# Fitting a nanobody to a helical surface of a Vibrio protein

A surface that mixes hydrocarbon with charge poses an awkward problem: a binder must cover the nonpolar patches without leaving nearby polar groups deprived of water and partners. The site studied here, on a putative ribosome recycling factor from Vibrio (possibly a single domain of it), was of this kind. It was mostly helical, with leucines and a tyrosine lying among glutamates, serines and amide side chains.

Target sequence: MNEEKLLIPLPSLIHRIGGDHAKVAKSLATKHQCEMKRVRRSRNWQVTGTPDNLSALLANIQSMGSDTYQFVIKKMNEKLSAYYEVHEPVEQQLHSLILQNPNITLSELMERTNCTLAEARLARFEADIV

Starting nanobody: QVQLVESGGGLVQPGGSLRLSCAASGFVVNINSMYWVRQAPGKGPEWLSHMSGARGDTKYTDSVKGRFTISRDNAKNTLYLQMNSLKPDDTAVYYCVARLRRDPGELYWGQGTQVTVSS

Co-folded model of the target and the binder:
């Protein structure tokens, strides 16, 4: 189930970006099914959501192109990269292997990545459009 | 919504250098797989370099290894290709390509930037 929520601390958010900008970011978070709020009786804020929803929120914040939000962007990037670092998608692994050895066989791809035949065929097909 | 815009191409003499940029929107570069691909006139695309998602590991094809460097600026959501020791054979349209974690069966391509290496 894809119900896990990730918490990203935003310490001293108002001092970093100002109250008006925090209000905008909070509104955007709600649009992406994320919750940005002040930690009770604290100067610290947090944003919570599924990793996929937080990624979409971050992409939206980055698209605003404002240096004002760089603190939020930095904190979100740090947590999201740490979360996703555990698993490299099999498609990335396959493409990297094909890049390094264009003659690699489907059997070798499957053996080295433990992928399905369908996954190996798709990766080979995508590389061969080249 | 997903958009990749390459820039920084141009005319350069052999032995010269260029830095290509790829501004991404609609997704986060930091956690998605990114590639540089080039296509010379009348030839098929050549996959040059890969930067893995969250880990940021880099790989290069032999023809550019040691001369080209892929990097990213996560704050600006931008991918780069530093190209040194350029040769006439490097003349091509250069594309930025992304594979998104949420849609791993799909590749997203930019519109490309022209690099011409000539005296």

All structures and outcomes below were computed predictions, and none was tested experimentally. Each trial applied swaps to the parent, meaning the best design up to that point. Swapped residues always belong to the binder, and numbering runs sequentially along each chain instead of following an antibody scheme.

## Trial 1: F27Y + P104L

Phe27 in CDR1 grazed target Ala59 and Gln62, while Pro104 in CDR3 rested against target Glu91. If these swaps were introduced, binding was predicted to weaken. Leu104 reached target Glu119 and Leu122 as well, but the binder shifted and its Asn30 lost a hydrogen bond to the backbone of target Asn77. Removing a rigid proline may have disturbed the fit.

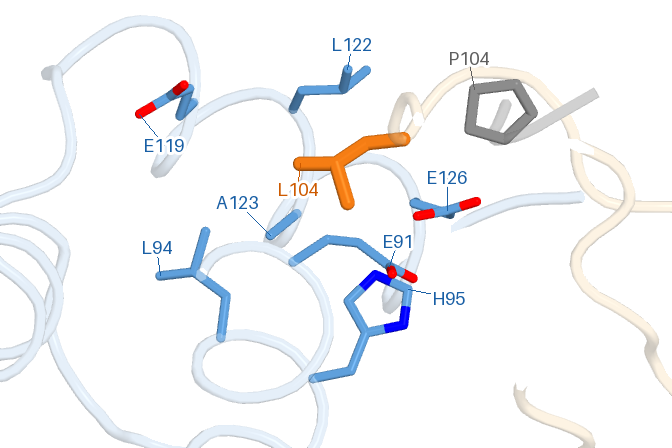
P104L near target Glu91, Glu119 and Leu122, with the old side chain gray, the new one orange and target residues blue. Each close-up shows one of several predicted models, with close polar atoms joined by dashes; a bond that most other predictions lack is treated as absent in the text.

## Trial 2: F27I + S33L

The lightly engaged Phe27 was swapped along with Ser33, which lay against target Gln92. The pair was likely a setback. Ile27 remained peripheral, and Leu33 met target His95 instead. Binder Asn30 again loosened its hold on target Asn77, a loss that new contacts elsewhere apparently did not repay.

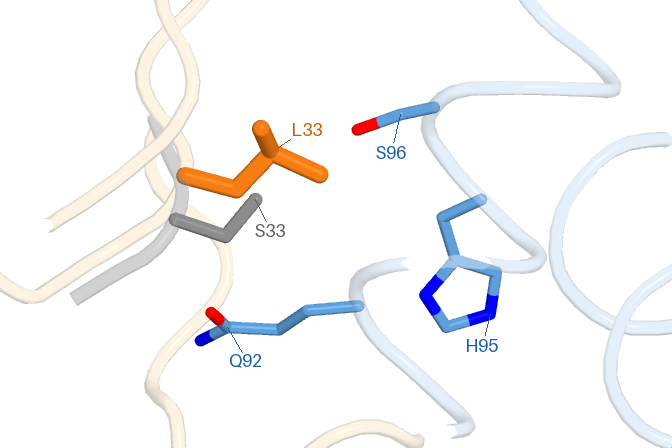
S33L beside target Gln92, His95 and Ser96.

## Trial 3: N30M + N32M

In CDR1, Asn30 hydrogen-bonded to target Asn77, and Asn32 brushed target Gln92. With both changed to methionine, the binder was expected to bind less tightly. Met30 settled on target Leu80 and Ser81, while Met32 added nothing. Binder Ile31 left target Leu80 and binder Arg101 left target Tyr84, suggesting that the new packing came at the expense of the old.

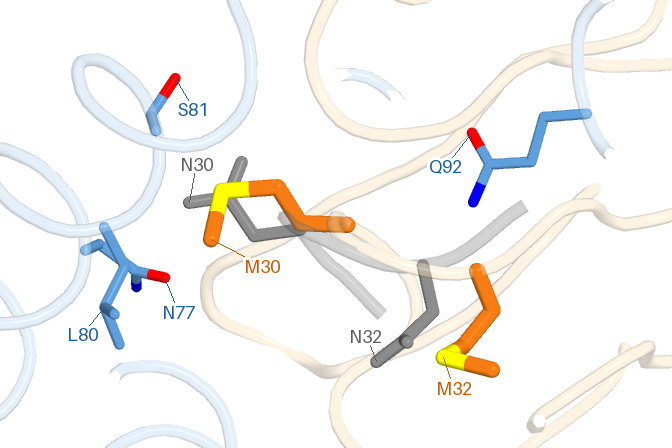
N30M + N32M with target Asn77, Leu80, Ser81 and Gln92.

## Trial 4: R101M + G105Y

Arg101 in CDR3 lay across target Tyr84 and Pro89 and hydrogen-bonded to the backbone of target His87; Gly105 scarcely reached target Glu126. If both swaps were made, predicted binding fell sharply. No reliable pose emerged, so the contacts could not explain the loss.

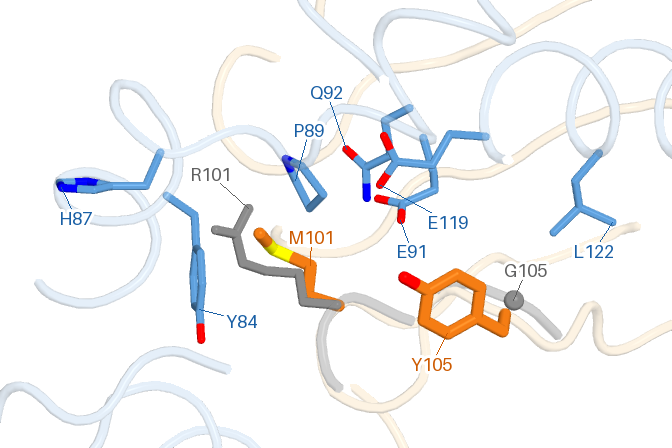
R101M + G105Y with target Tyr84, His87, Pro89 and Leu122.

## Trial 5: I31L + S33F

Ile31 in CDR1 sat against target Leu80 and Tyr84, and Ser33 against target Gln92. These swaps were likely a wash, and the parent stayed. Leu31 kept both partners and added target Ser81, whereas Phe33 only skimmed target Glu91. Leucine seemed able to fill the hydrophobic role of isoleucine.

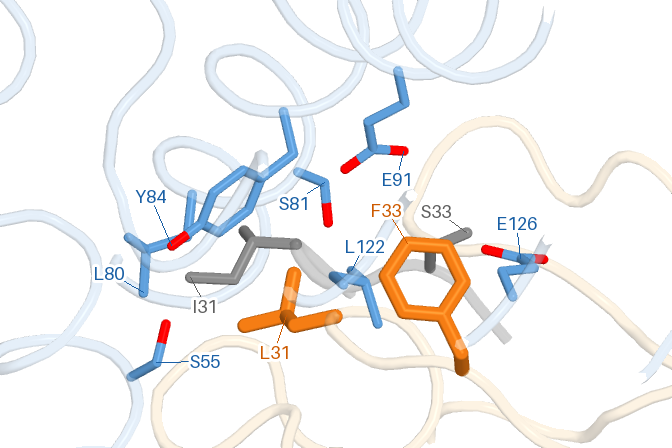
I31L + S33F with target Leu80, Ser81, Tyr84 and Glu91.

## Trial 6: G53H + R101N

Gly53 in CDR2 made glancing contact with target Gln92, while Arg101 engaged target Tyr84, His87 and Pro89. With these swaps, the binder was expected to bind about as tightly, and neither was kept. His53 leaned on target Glu85. Asn101 still touched target Tyr84 and Pro89 but hydrogen-bonded to target Gln92, suggesting that the arginine's charge was dispensable.

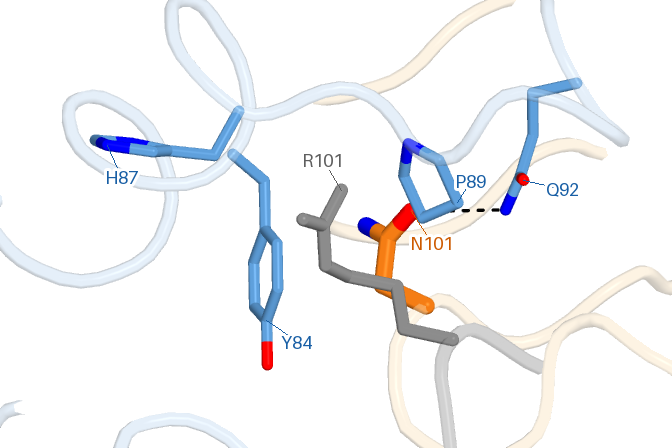
R101N among target Tyr84, His87, Pro89 and Gln92.

## Trial 7: R101L + R102K

Arg101, on target Tyr84 and Pro89, was swapped together with Arg102, which had no persistent partner. If this pair was introduced, binding was predicted to improve, and the variant became the parent. Leu101 gave up the bond to target His87 but stayed against both rings, which plausibly suited a nonpolar side chain. Elsewhere, binder Tyr35 met target Val130, binder Ser52 hydrogen-bonded to target Gln92, and binder Arg55 formed a salt bridge with target Glu88. Neither swap could be credited alone.

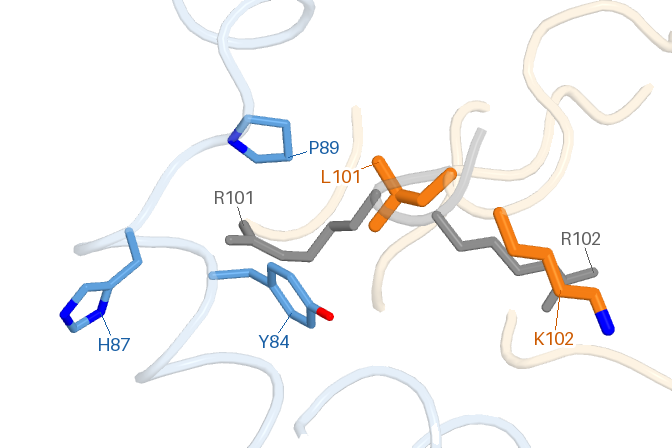
R101L + R102K with target Tyr84, His87 and Pro89.

## Trial 8: I31E + Y35K

In the new parent, Ile31 touched target Tyr84 and Tyr35 touched target Val130. Making both charged was likely a major setback. The binder could no longer be placed with confidence, perhaps because charged groups are costly to strip of water against nonpolar partners.

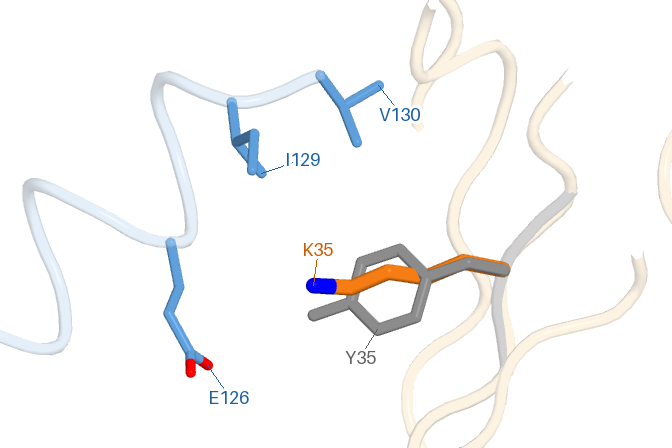
Y35K, laid onto the parent's pose, near target Glu126, Ile129 and Val130.

## Trial 9: A54H + R55K

In CDR2, Ala54 nestled against target Ser81 and Tyr84, while Arg55 paired with target Glu88 and hydrogen-bonded to target Ser96. With these swaps, the binder was expected to bind far less tightly. Its placement became uncertain. Histidine may have crowded the helix, or lysine, despite keeping the charge, may have lacked arginine's reach and bonding geometry.

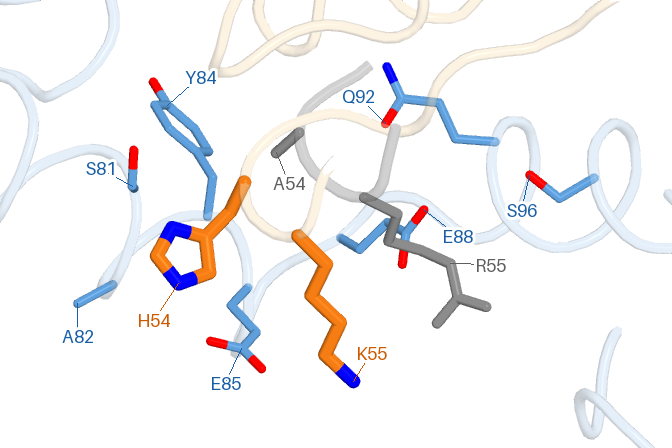
A54H + R55K with target Ser81, Tyr84, Glu88 and Ser96.

## Trial 10: V28T + G53A

Val28 in CDR1 covered target Leu58 and Ala59, and the backbone of Gly53 hydrogen-bonded to target Gln92. If both were swapped, predicted binding weakened greatly. Thr28 retained only target Leu58. Ala53 kept the backbone bond, but the binder moved, losing contacts made by its Tyr35, Ser52 and Arg55. A hydroxyl on a nonpolar patch or reduced flexibility in CDR2 could have been responsible.

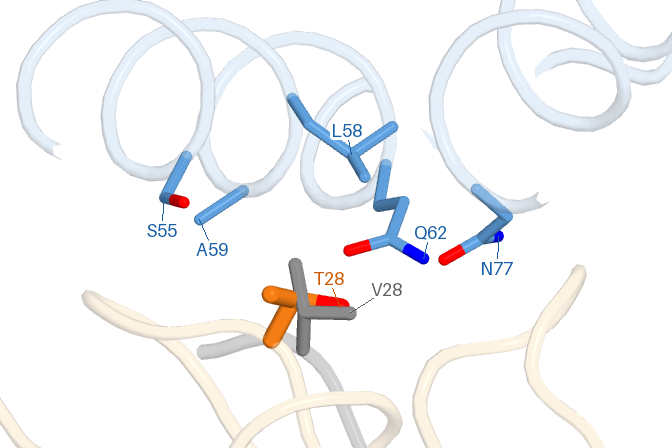
V28T beside target Ser55, Leu58 and Ala59.

## Trial 11: A54G + L101R

Ala54 contacted target Ser81 and Tyr84, and Leu101 contacted target Tyr84 and Pro89. Trimming the first and restoring arginine at the second was likely a wash, leaving the parent unchanged. In a shifted pose, the Gly54 backbone bonded to target Ser81 and Arg101 regained the backbone of target His87. These hydrogen bonds may have offset those that binder Ser52 and Gly53 no longer made to target Gln92.

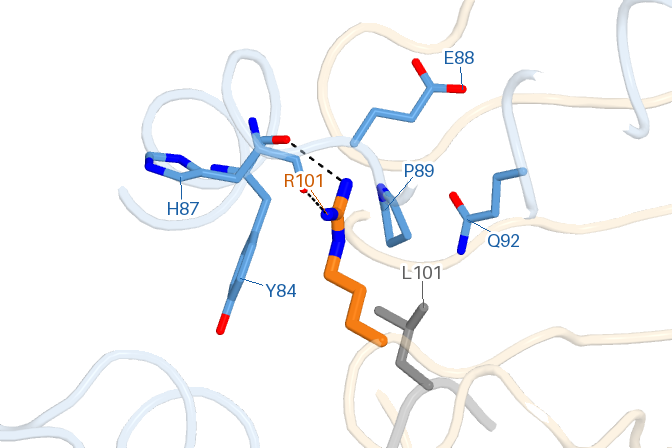
L101R beside target Tyr84, His87 and Pro89.

## Trial 12: F27V + I31T

Phe27 lay just within reach of target Ala59, and Ile31 rested on target Tyr84. With both replaced, the binder was expected to bind much less tightly. No dependable pose was found. As in trial 8, polarity at position 31 was a plausible cause, although Phe27 may also have supported the shape of CDR1.

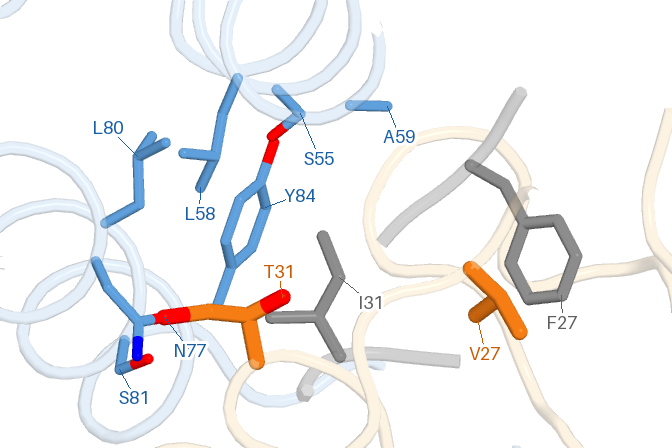
F27V + I31T with target Ala59, Leu80 and Tyr84.

## Trial 13: R55T + D57N

Arg55 bridged to target Glu88, Asp57 touched target Leu99, and both hydrogen-bonded to target Ser96. If the two were made neutral, binding was predicted to drop steeply. The complex had no convincing arrangement. Loss of the salt bridge was one possible reason, but the contribution of Asp57 could not be separated.

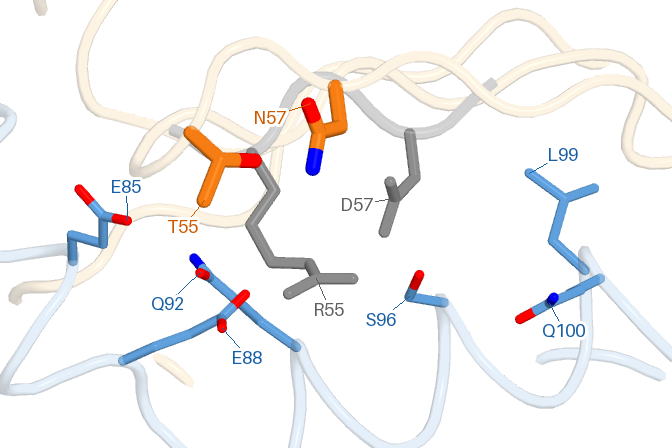
R55T + D57N with target Glu88, Ser96 and Leu99.

## Trial 14: A54Q + R99H

Ala54 sat against target Ser81 and Tyr84, while Arg99 in CDR3 formed a salt bridge with target Glu126. This pair was likely a severe setback, and it left the pose unresolved. Glutamine may have been too long for its space, and a shorter, mostly neutral histidine would probably not have sustained the bridge.

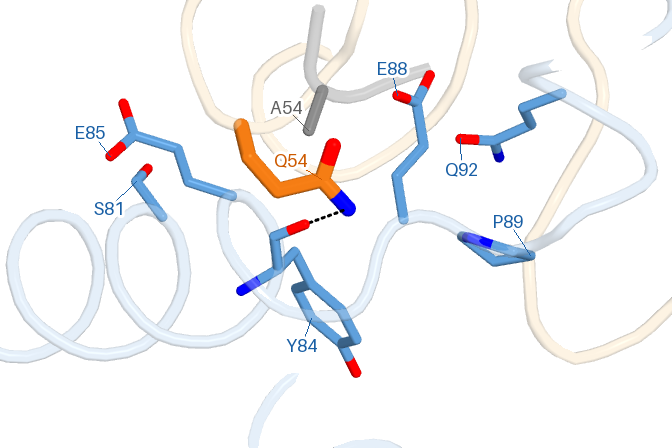
A54Q near target Ser81, Tyr84 and Glu85.

## Trial 15: A54E + R55Y

These swaps replaced the methyl group on target Ser81 and Tyr84 and the positive partner of target Glu88. With them, the binder was expected to bind far less tightly. There was no trustworthy pose to inspect, but adding an acid and removing a base near target Glu85 and Glu88 may have caused repulsion.

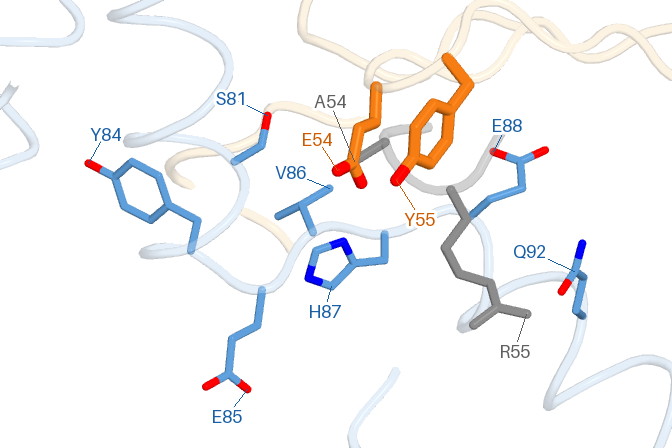
A54E + R55Y with target Tyr84, Glu85 and Glu88.

## Trial 16: N30L + A54V

Asn30 hydrogen-bonded to the side chain and backbone of target Asn77, and Ala54 still lay on target Ser81 and Tyr84. If these swaps were introduced, predicted binding improved greatly, and the variant became the parent. Leu30 exchanged its hydrogen bonds for packing against target Leu80 and Ser81, while Val54 covered target Tyr84 and Glu85. Compact, branched side chains probably buried more nonpolar surface without crowding. Met30 had reached the same partners in an unfavorable pair, however, so those contacts alone did not explain the gain.

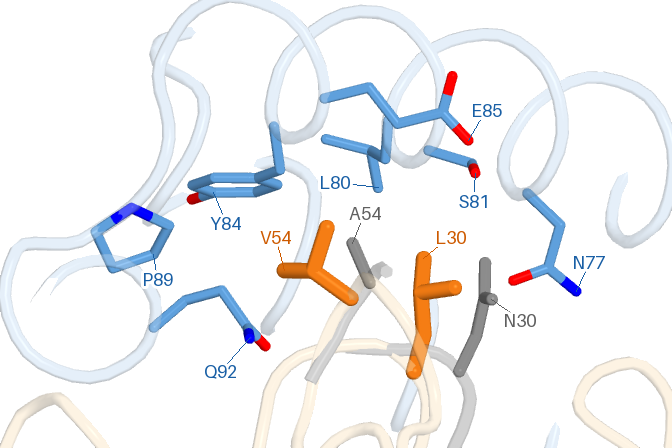
N30L + A54V with target Leu80, Ser81, Tyr84 and Glu85.

## Trial 17: Y35V + L101K

Tyr35 now hydrogen-bonded to target Glu126 and touched target Val130, while Leu101 lay against target Pro89 and Glu91. Swapping them was likely a large setback. Val35 had no lasting contact, Lys101 moved to target Tyr84, and binder Ser52 lost its bond to target Gln92. Valine was presumably too short to stand in for tyrosine, though lysine may have shared the cost.

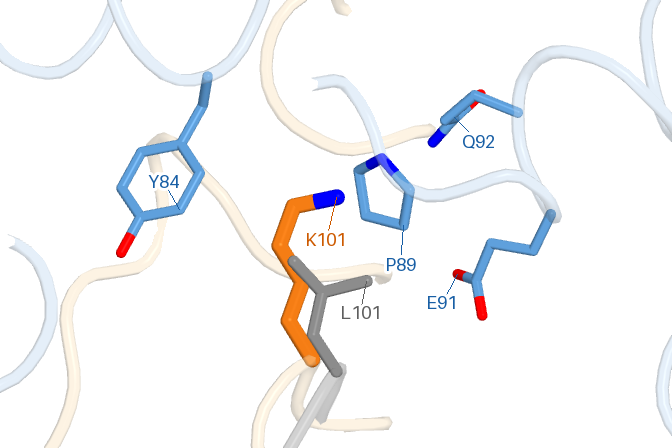
L101K among target Tyr84, Pro89 and Glu91.

## Trial 18: V54T + L101E

Val54 rested on target Tyr84 and Glu85, and Leu101 on target Pro89 and Glu91. With these swaps, the binder was expected to bind less tightly. Thr54 kept only target Tyr84, and Glu101 stayed on target Pro89 but brought its negative charge close to target Glu91. Repulsion and reduced packing probably outweighed a new salt bridge from binder Arg99 to that glutamate.

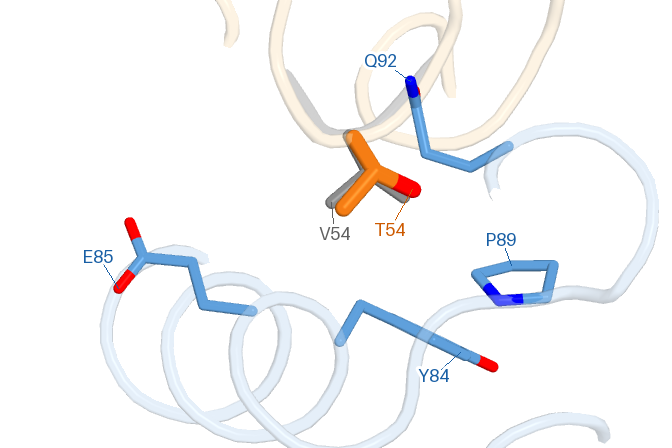
V54T beside target Tyr84 and Glu85.

## The resulting design

The best design came from trial 16 and carried N30L + A54V + R101L + R102K. It was predicted to bind far better than the starting nanobody, through a confidently modelled interface.

Final sequence: QVQLVESGGGLVQPGGSLRLSCAASGFVVLINSMYWVRQAPGKGPEWLSHMSGVRGDTKYTDSVKGRFTISRDNAKNTLYLQMNSLKPDDTAVYYCVARLLKDPGELYWGQGTQVTVSS

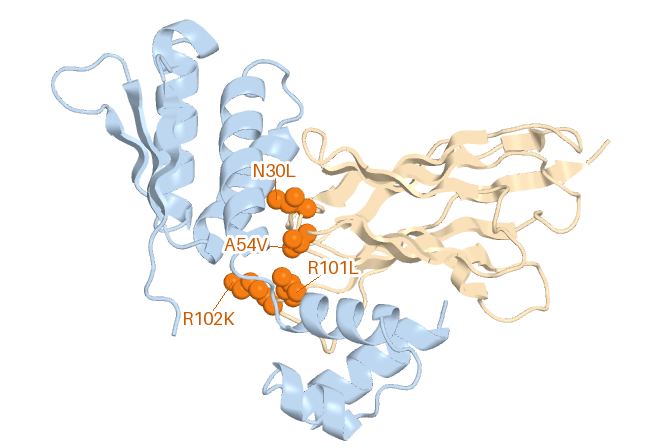
The whole final complex, with the target pale blue, the binder pale orange and side chains that differ from the start shown as orange spheres.

## What the target asked of a binder

The predictions favored compact hydrophobic side chains along the target stretch from Leu80 to Glu91: leucine at binder position 30, isoleucine or leucine at 31, valine at 54 and leucine at 101. Position 101 was comparatively permissive, since asparagine and arginine each appeared there in neutral trials. Binder Val28 covered another nonpolar patch at target Leu58 and Ala59.

Around this packing, the favored design paired binder Arg55 with target Glu88, binder Arg99 and Tyr35 with target Glu126, and binder Ser52 with target Gln92. The framework also contributed, with binder Trp47 on target Ile129 and binder Asn74 and Asn77 bonding to target Gln62, although these positions were never varied.

Because every swap came in a pair, rules for single positions remained inferences. Within that limit, the predictions disfavored variants with polar residues at binder positions 28 or 31, bulky or polar residues at 54, or an acid at 101. They favored keeping Phe27, Tyr35, Arg55 and Arg99 in the binder and adding modest, branched hydrocarbon where the target offered nonpolar surface.